The target was a bacterial protein encoded in the hypervariable junctions of pilus gene clusters, possibly represented here by a single domain.

Target sequence: MKDVMIYKEYIGSVHYNTEDEIFYGKIEGINDSISYEGSSVSELKSAFEEAVEDYLELCNLNGKEPEKMYKGSFNVRITPELHKQAAQRALIAGKSLNQYVEEAIEKYSAKEQK

Starting antibody Fv: VH: EVQLQQSGAELVRPGALVKLSCKASGFKIRYADIHWVKQRPEQGLELIGWIFPAFGEIIYDPKFQDKASITADTSSNTAYLQLSSLTSEDTAVYYCARQKRPSLVYWGQGTTLTVSS VL: DIKMTQSPSSMSASLGESVTITCKASRDIGGRLSWYQQKPWKSPKTLIYYSLRLADGVPSRFSGSGSGQDYSLTISSLESDDTATYYCLQSFGDLFTFGSGTKLELK

Predicted structure:
């Protein structure tokens, strides 16, 4: 598991440079290049949170939805047998394959939280 | 104060190689996106590419992929643009600029490169 | 690759007038557009970012507008010091693209 920071559903990376004695990172999963740095953990965390707030504010001023890393669409590769099972079970249940997969992810994710 | 100080004018022959420098003060280039921009005489601005040293990220516009090499030396706080196989089309002013989200905010003074036969 | 179409390529105007320069992107860039002023033999200077935000120290007679693919820079109450070439820049994604520039001359 990599060390990350999370703020308002944005993920920020955490790195440390021993030569400069500086923590640094960037916001992951958006097209804009937004980095931050700090000489302490608290400075780094504040810089990350400020970068997210600045990004959200500028998007709002432009009347634009903030970019989200997770748009609800992604590609996966699974075994042909699992693909067949999912497609057949979705059809029998009167659901699209997308609906079936979404429910499966939801149920698995809820189980992991507990 | 933030400054980008570029190397002096260069006069070179076709086919040569040149390395232009961009020294930063007031910030560490390791944690910044440094862009290189070309401007031919009486022409517009075009991006060559950029480097973010802390993440080892270097991006080139495809038009410059085989022409340009962007590097940085974080110990001297200096970014470099190397141009190879020079032709008259490479005669231009070259700028370095620091990105400050979401725009290019701090610009160097420019380096004039003249390629003459 | 996002193409920027900037117009006009040049214009003349009188002191005190207002002018508008436009840039059209080949796709929706979500307001990731900046405006620059460049005088002869000088580096570009940032005027506007995020399509409408004024950079520090830039007079309020400069203003930006637009969204999606269509953006404008308006310069009101023109002064002689406004003689320059103006560029837009889209900053969507990894590779930024400049407009072709607009040369403004005052009569």

The site spanned strands bearing Tyr24 and Lys26, acidic loops around Asp20 and Asp32, and a helical face running from Ala47 to Asn62. Numbering is sequential along each chain and follows no antibody scheme. All structures and effects on binding were computational predictions, and none was measured.

## Light-chain position 50

With light-chain p.Tyr50Ile, the modelled complex seemed about as tightly bound as the start, which remained the current lead. Both side chains rested against target Leu58, suggesting that an aliphatic group could serve that contact.

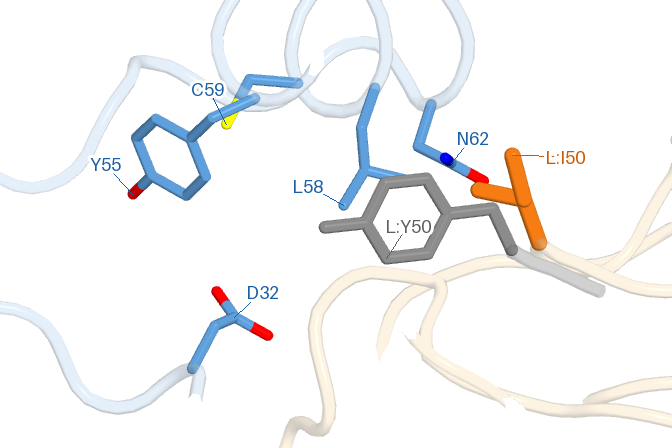
Light-chain p.Tyr50Ile near target Tyr55, Leu58 and Asn62, with the old side chain gray, the new one orange and target residues blue. The close-ups each come from a single predicted structure, whose polar contacts are dashed; the description keeps to bonds found in a majority of the models.

## Light-chain position 32

Light-chain p.Arg32Tyr impaired predicted binding and was discarded. The arginine had formed a salt bridge with target Asp32, which neutral tyrosine could not reproduce. The mutant could not be placed reliably, so this explanation remained an inference.

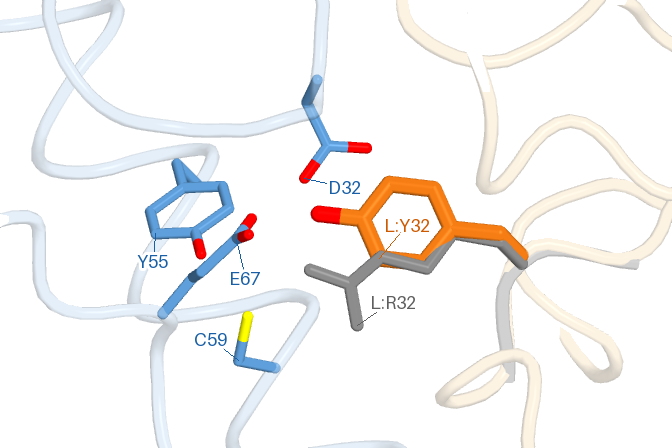
Light-chain p.Arg32Tyr, laid onto the earlier design's pose, near target Asp32 and Glu67.

## CDR-H1 and CDR-L2

The heavy-chain p.Arg30Val + light-chain p.Tyr50Gln mutant was predicted to engage the target less strongly than the current lead. Its position was uncertain. Valine could not replace the arginine's salt bridges to target Glu19 and Asp20, and glutamine offered Leu58 a more polar neighbour. Either might have been responsible.

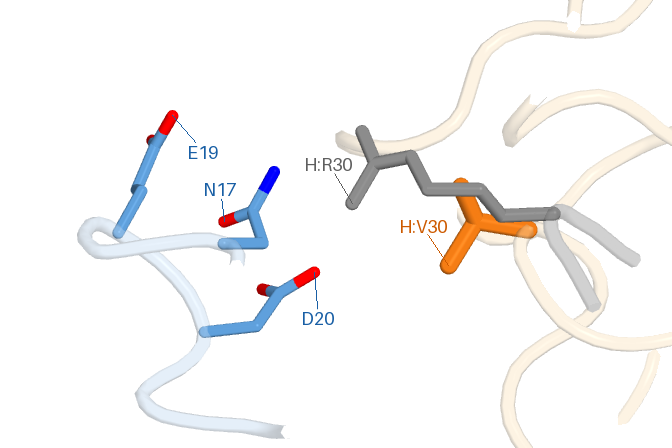
Heavy-chain p.Arg30Val near target Asn17, Glu19 and Asp20.

## CDR-L1 and CDR-L2

Light-chain p.Gly30Asp + p.Ser51Asn appeared to leave predicted affinity higher, and both changes were carried forward. Aspartate lay against the positively charged target Lys64, which glycine had only grazed, while asparagine retained serine's hydrogen bond to target Asn62. Heavy-chain Asp33 also gained a salt bridge to target Lys26, so the benefit could not be assigned to one contact.

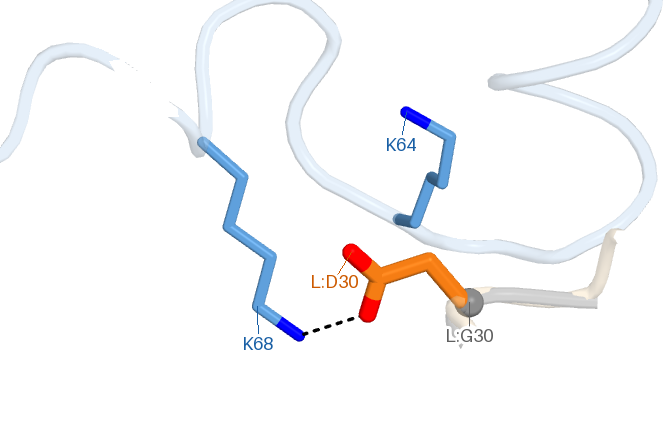
Light-chain p.Gly30Asp near target Lys64 and Lys68.

## Heavy-chain positions 100 and 102

After heavy-chain p.Lys100His + p.Pro102Phe, the binder was expected to gain affinity, and it became the current lead. Proline had scarcely reached target Asp32, whereas phenylalanine nestled among Asp32, Ile34, Tyr55 and Leu58. Burial of this largely hydrophobic patch was the likelier cause, since neither residue at position 100 made lasting target contact, but the changes were not separated.

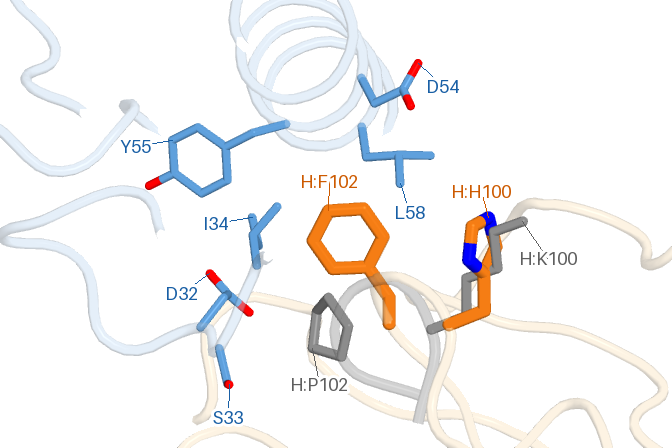
Heavy-chain p.Lys100His + p.Pro102Phe near target Asp32, Ile34, Tyr55 and Leu58.

## Heavy-chain positions 30 and 55

Heavy-chain p.Arg30Tyr + p.Phe55His greatly worsened predicted affinity, and no dependable binding mode emerged. The pair removed the charge facing target Glu19 and Asp20 and put a smaller, more polar ring where phenylalanine had covered His15, Tyr24 and Lys26. Disturbing both regions together may have explained the large loss.

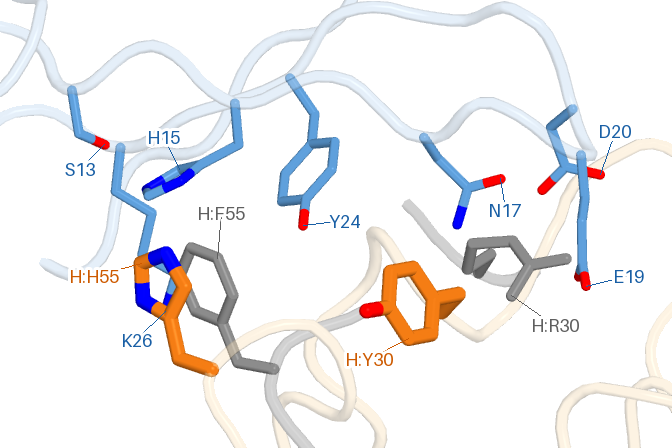
Heavy-chain p.Arg30Tyr + p.Phe55His near target His15, Glu19, Asp20, Tyr24 and Lys26.

## Light-chain position 31

With light-chain p.Gly31Phe, the modelled complex seemed more tightly bound, and the change was kept. Glycine had made only glancing contact with target Asn62, but the ring lay across Asn62 and Lys64. Light-chain Tyr50 also gained a hydrogen bond to target Lys64. Giving this position a side chain probably filled unused space at the end of the helix.

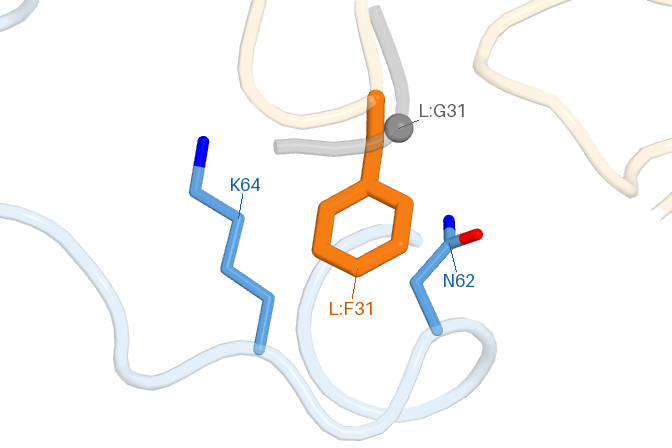
Light-chain p.Gly31Phe near target Asn62 and Lys64.

## CDR-H1 and CDR-H3

Heavy-chain p.Arg30Tyr + p.Phe102Lys impaired modelled binding and was set aside. Tyrosine merely brushed target Asn17, without the salt bridges to Glu19 and Asp20. Lysine still met target Asp32 but left Ile34, Tyr55 and Leu58, consistent with a charged group suiting that greasy patch poorly.

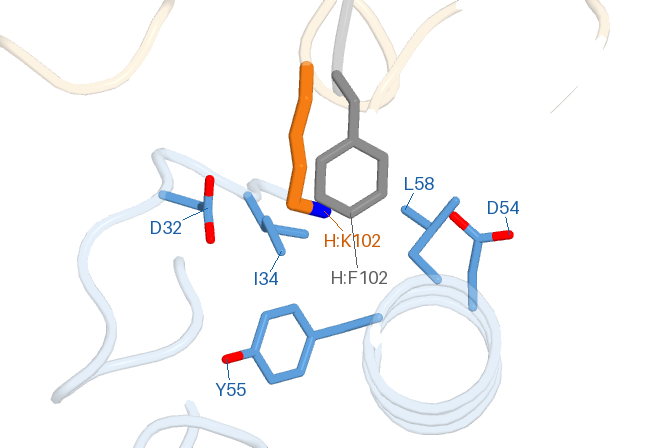
Heavy-chain p.Phe102Lys near target Asp32, Ile34, Tyr55 and Leu58.

## CDR-H3 and CDR-L1

The heavy-chain p.Ser103Pro + light-chain p.Arg32Tyr mutant bound less strongly than the current lead in the prediction. Tyrosine hydrogen-bonded to target Glu67 but forfeited arginine's salt bridges to Asp32 and Glu67. Position 103 had no stable target contact in either form, yet neighbouring heavy-chain Phe102 lost most of its packing, perhaps because proline reshaped the loop.

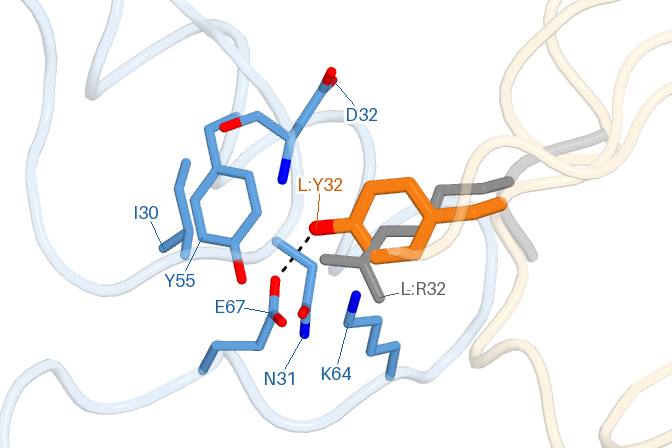
Light-chain p.Arg32Tyr near target Asn31, Asp32 and Glu67.

## Heavy-chain positions 54 and 101

Heavy-chain p.Ala54Gln + p.Arg101Ala appeared to leave predicted affinity far lower. Glutamine preserved contact and hydrogen bonding with target Tyr24. Alanine, however, lost the arginine's salt bridge to target Asp54 and its contact with Ala51, making this the more plausible culprit. Heavy-chain Glu57 also lost its pairing with target Lys26.

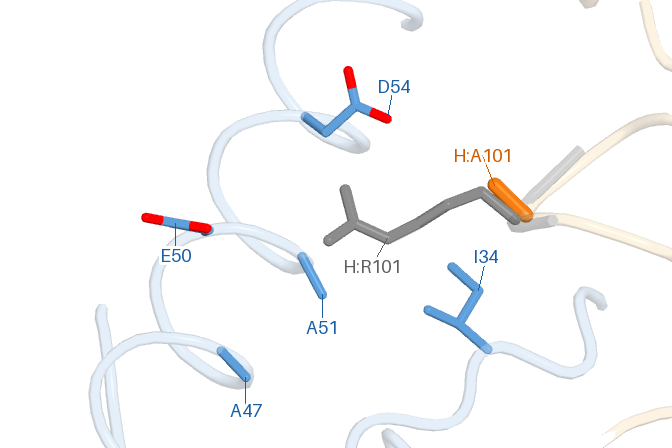
Heavy-chain p.Arg101Ala near target Ile34, Ala51 and Asp54.

## CDR-H2 and CDR-L1

After heavy-chain p.Glu57Asp + light-chain p.Asp30Val, the binder was expected to lose affinity relative to the current lead. The shorter aspartate hardly reached target Lys26, and valine touched target Lys64 without pairing with its charge. Each change thus removed a salt bridge to a lysine, suggesting that both reach and charge mattered.

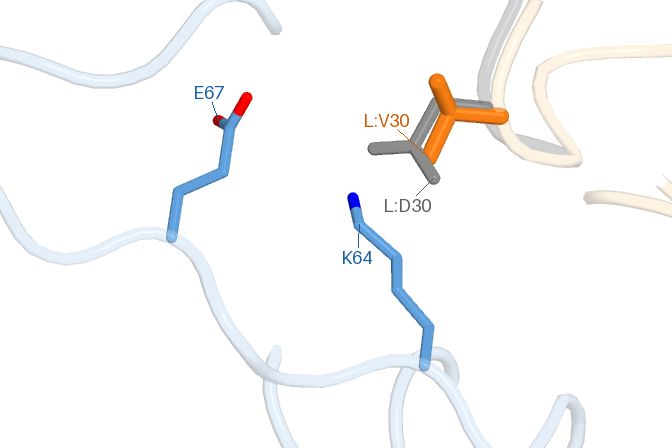
Light-chain p.Asp30Val near target Lys64 and Glu67.

## CDR-H1 and CDR-L1

Heavy-chain p.Arg30Leu + light-chain p.Arg32His worsened predicted affinity. Leucine only skimmed target Asn17 and Asp20, while histidine hydrogen-bonded to target Asp32 but no longer engaged Glu67. The salt bridges of both arginines were gone, and largely uncharged replacements apparently compensated poorly on these acidic loops.

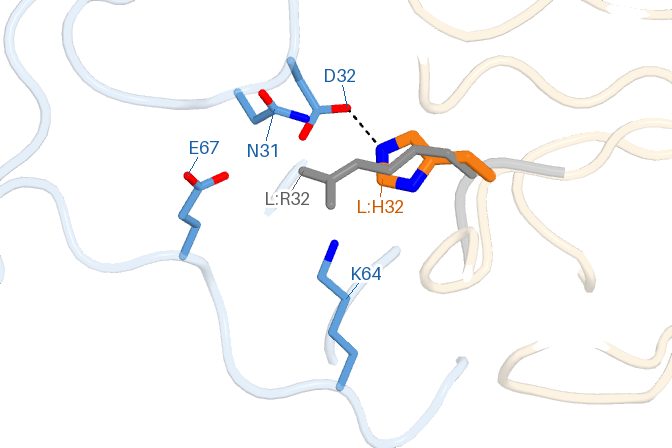
Light-chain p.Arg32His near target Asn31, Asp32 and Glu67.

## CDR-H2 and CDR-L2

With heavy-chain p.Phe55Trp + light-chain p.Tyr50Val, the modelled complex seemed more loosely bound. Tryptophan kept most of phenylalanine's contacts, losing only target Gly25. Valine still met target Leu58 but could not make tyrosine's hydrogen bonds to Asp32 and Lys64. These had not been present when isoleucine was tolerated in the starting design, so the hydroxyl may have become useful since.

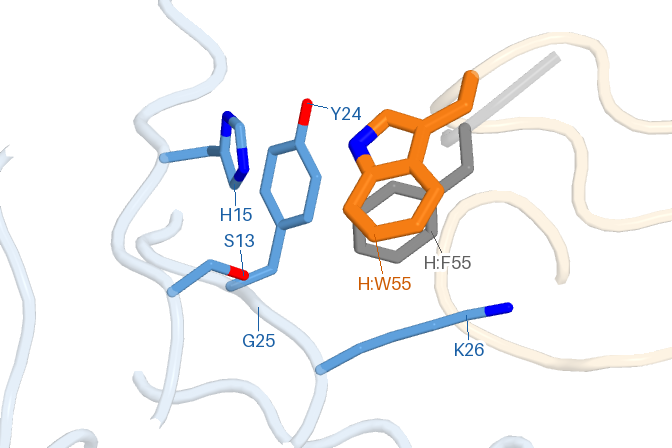
Heavy-chain p.Phe55Trp near target His15, Tyr24, Gly25 and Lys26.

## Light-chain position 53

Light-chain p.Arg53Lys left predicted binding essentially unaltered and was not adopted. Lysine reproduced the salt bridge to target Glu57 and the contacts with Leu58 and Leu61. A long side chain with a positive tip appeared sufficient.

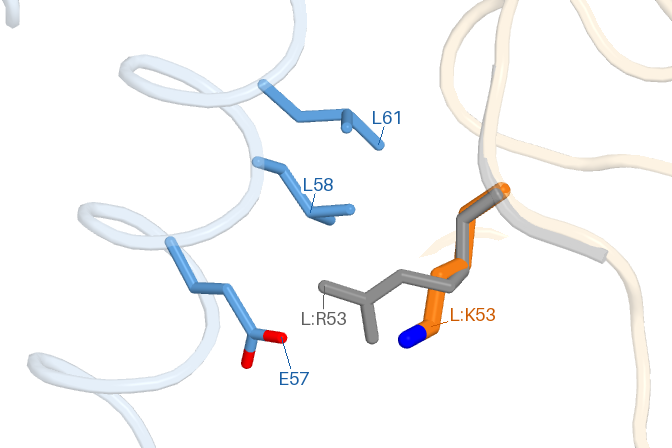
Light-chain p.Arg53Lys near target Glu57, Leu58 and Leu61.

## CDR-H1 and CDR-L3

The heavy-chain p.Tyr31Trp + light-chain p.Gly93Arg mutant was predicted to engage the target much less strongly than the current lead. Tryptophan stayed against target Ile22, Tyr24 and Glu37 but lost tyrosine's contact with Asn17 and hydrogen bond to Asp20. Heavy-chain Lys28 also parted from target Asp20. The arginine's new hydrogen bonds to target Asn31 did not rescue the mutant, although its own effect was unresolved.

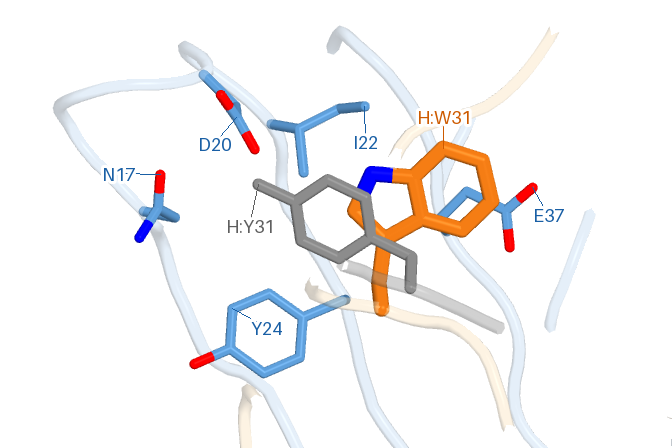
Heavy-chain p.Tyr31Trp near target Asn17, Asp20, Ile22, Tyr24 and Glu37.

## Heavy-chain positions 31 and 55

Heavy-chain p.Tyr31Asn + p.Phe55Asn appeared to leave predicted affinity lower. The asparagine at position 31 kept contact with target Tyr24 and hydrogen-bonded to Ser35 and Tyr36, but abandoned Asp20 and Ile22. The one at position 55 made no persistent contact. Small polar side chains probably covered too little of the strands.

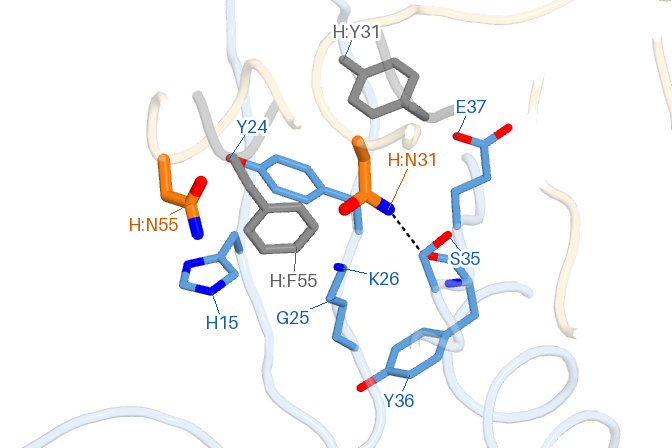
Heavy-chain p.Tyr31Asn + p.Phe55Asn near target His15, Tyr24, Lys26, Ser35 and Tyr36.

## CDR-H2 and CDR-L1

After heavy-chain p.Phe55Arg + light-chain p.Phe31Thr, predicted affinity was about level with the current lead, which was retained. Arginine gave up target His15, Tyr24 and Gly25 and sat near the like charge of Lys26, but formed a salt bridge with Glu28. Threonine kept contact with target Asn62 and hydrogen-bonded to Lys64. Polar interactions may therefore have offset the loss of both rings.

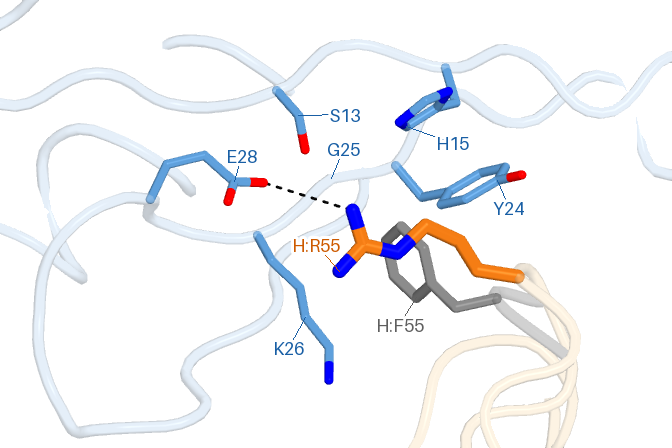
Heavy-chain p.Phe55Arg near target Tyr24, Lys26 and Glu28.

## The resulting design and its site

The best design carried heavy-chain p.Lys100His + p.Pro102Phe and light-chain p.Gly30Asp + p.Gly31Phe + p.Ser51Asn. It was predicted to bind far better than the start, with a confidently modelled interface.

Final sequence: VH: EVQLQQSGAELVRPGALVKLSCKASGFKIRYADIHWVKQRPEQGLELIGWIFPAFGEIIYDPKFQDKASITADTSSNTAYLQLSSLTSEDTAVYYCARQHRFSLVYWGQGTTLTVSS VL: DIKMTQSPSSMSASLGESVTITCKASRDIDFRLSWYQQKPWKSPKTLIYYNLRLADGVPSRFSGSGSGQDYSLTISSLESDDTATYYCLQSFGDLFTFGSGTKLELK

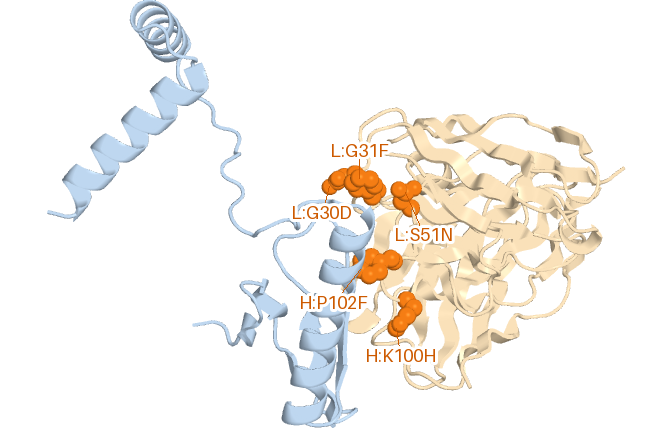
The final complex, with the target pale blue, the binder pale orange and side chains differing from the start as orange spheres.

The predictions favored positive side chains opposite the target's acidic groups: heavy-chain Lys28 and Arg30 at Glu19 and Asp20, heavy-chain Arg101 at Asp54, light-chain Arg32 at Asp32 and Glu67, and either arginine or lysine at light-chain position 53 opposite Glu57. Target Lys26 and Lys64 were suited by heavy-chain Glu57 and light-chain Asp30, respectively.

Between these charges, the models favored heavy-chain Phe102 on the target's Ile34, Tyr55 and Leu58 patch, heavy-chain Tyr31 spanning Asp20 to Tyr24, and light-chain Tyr50 beside Leu58. Phenylalanine served at heavy-chain position 55 and light-chain position 31, although arginine and threonine together did about as well.

The predictions disfavored neutralizing the paired charges, shortening heavy-chain Glu57, replacing heavy-chain Tyr31, or introducing lysine or proline at heavy-chain positions 102 and 103, respectively. Of these, only the loss of light-chain Arg32 was tested alone, so the remaining preferences were inferred from combined changes.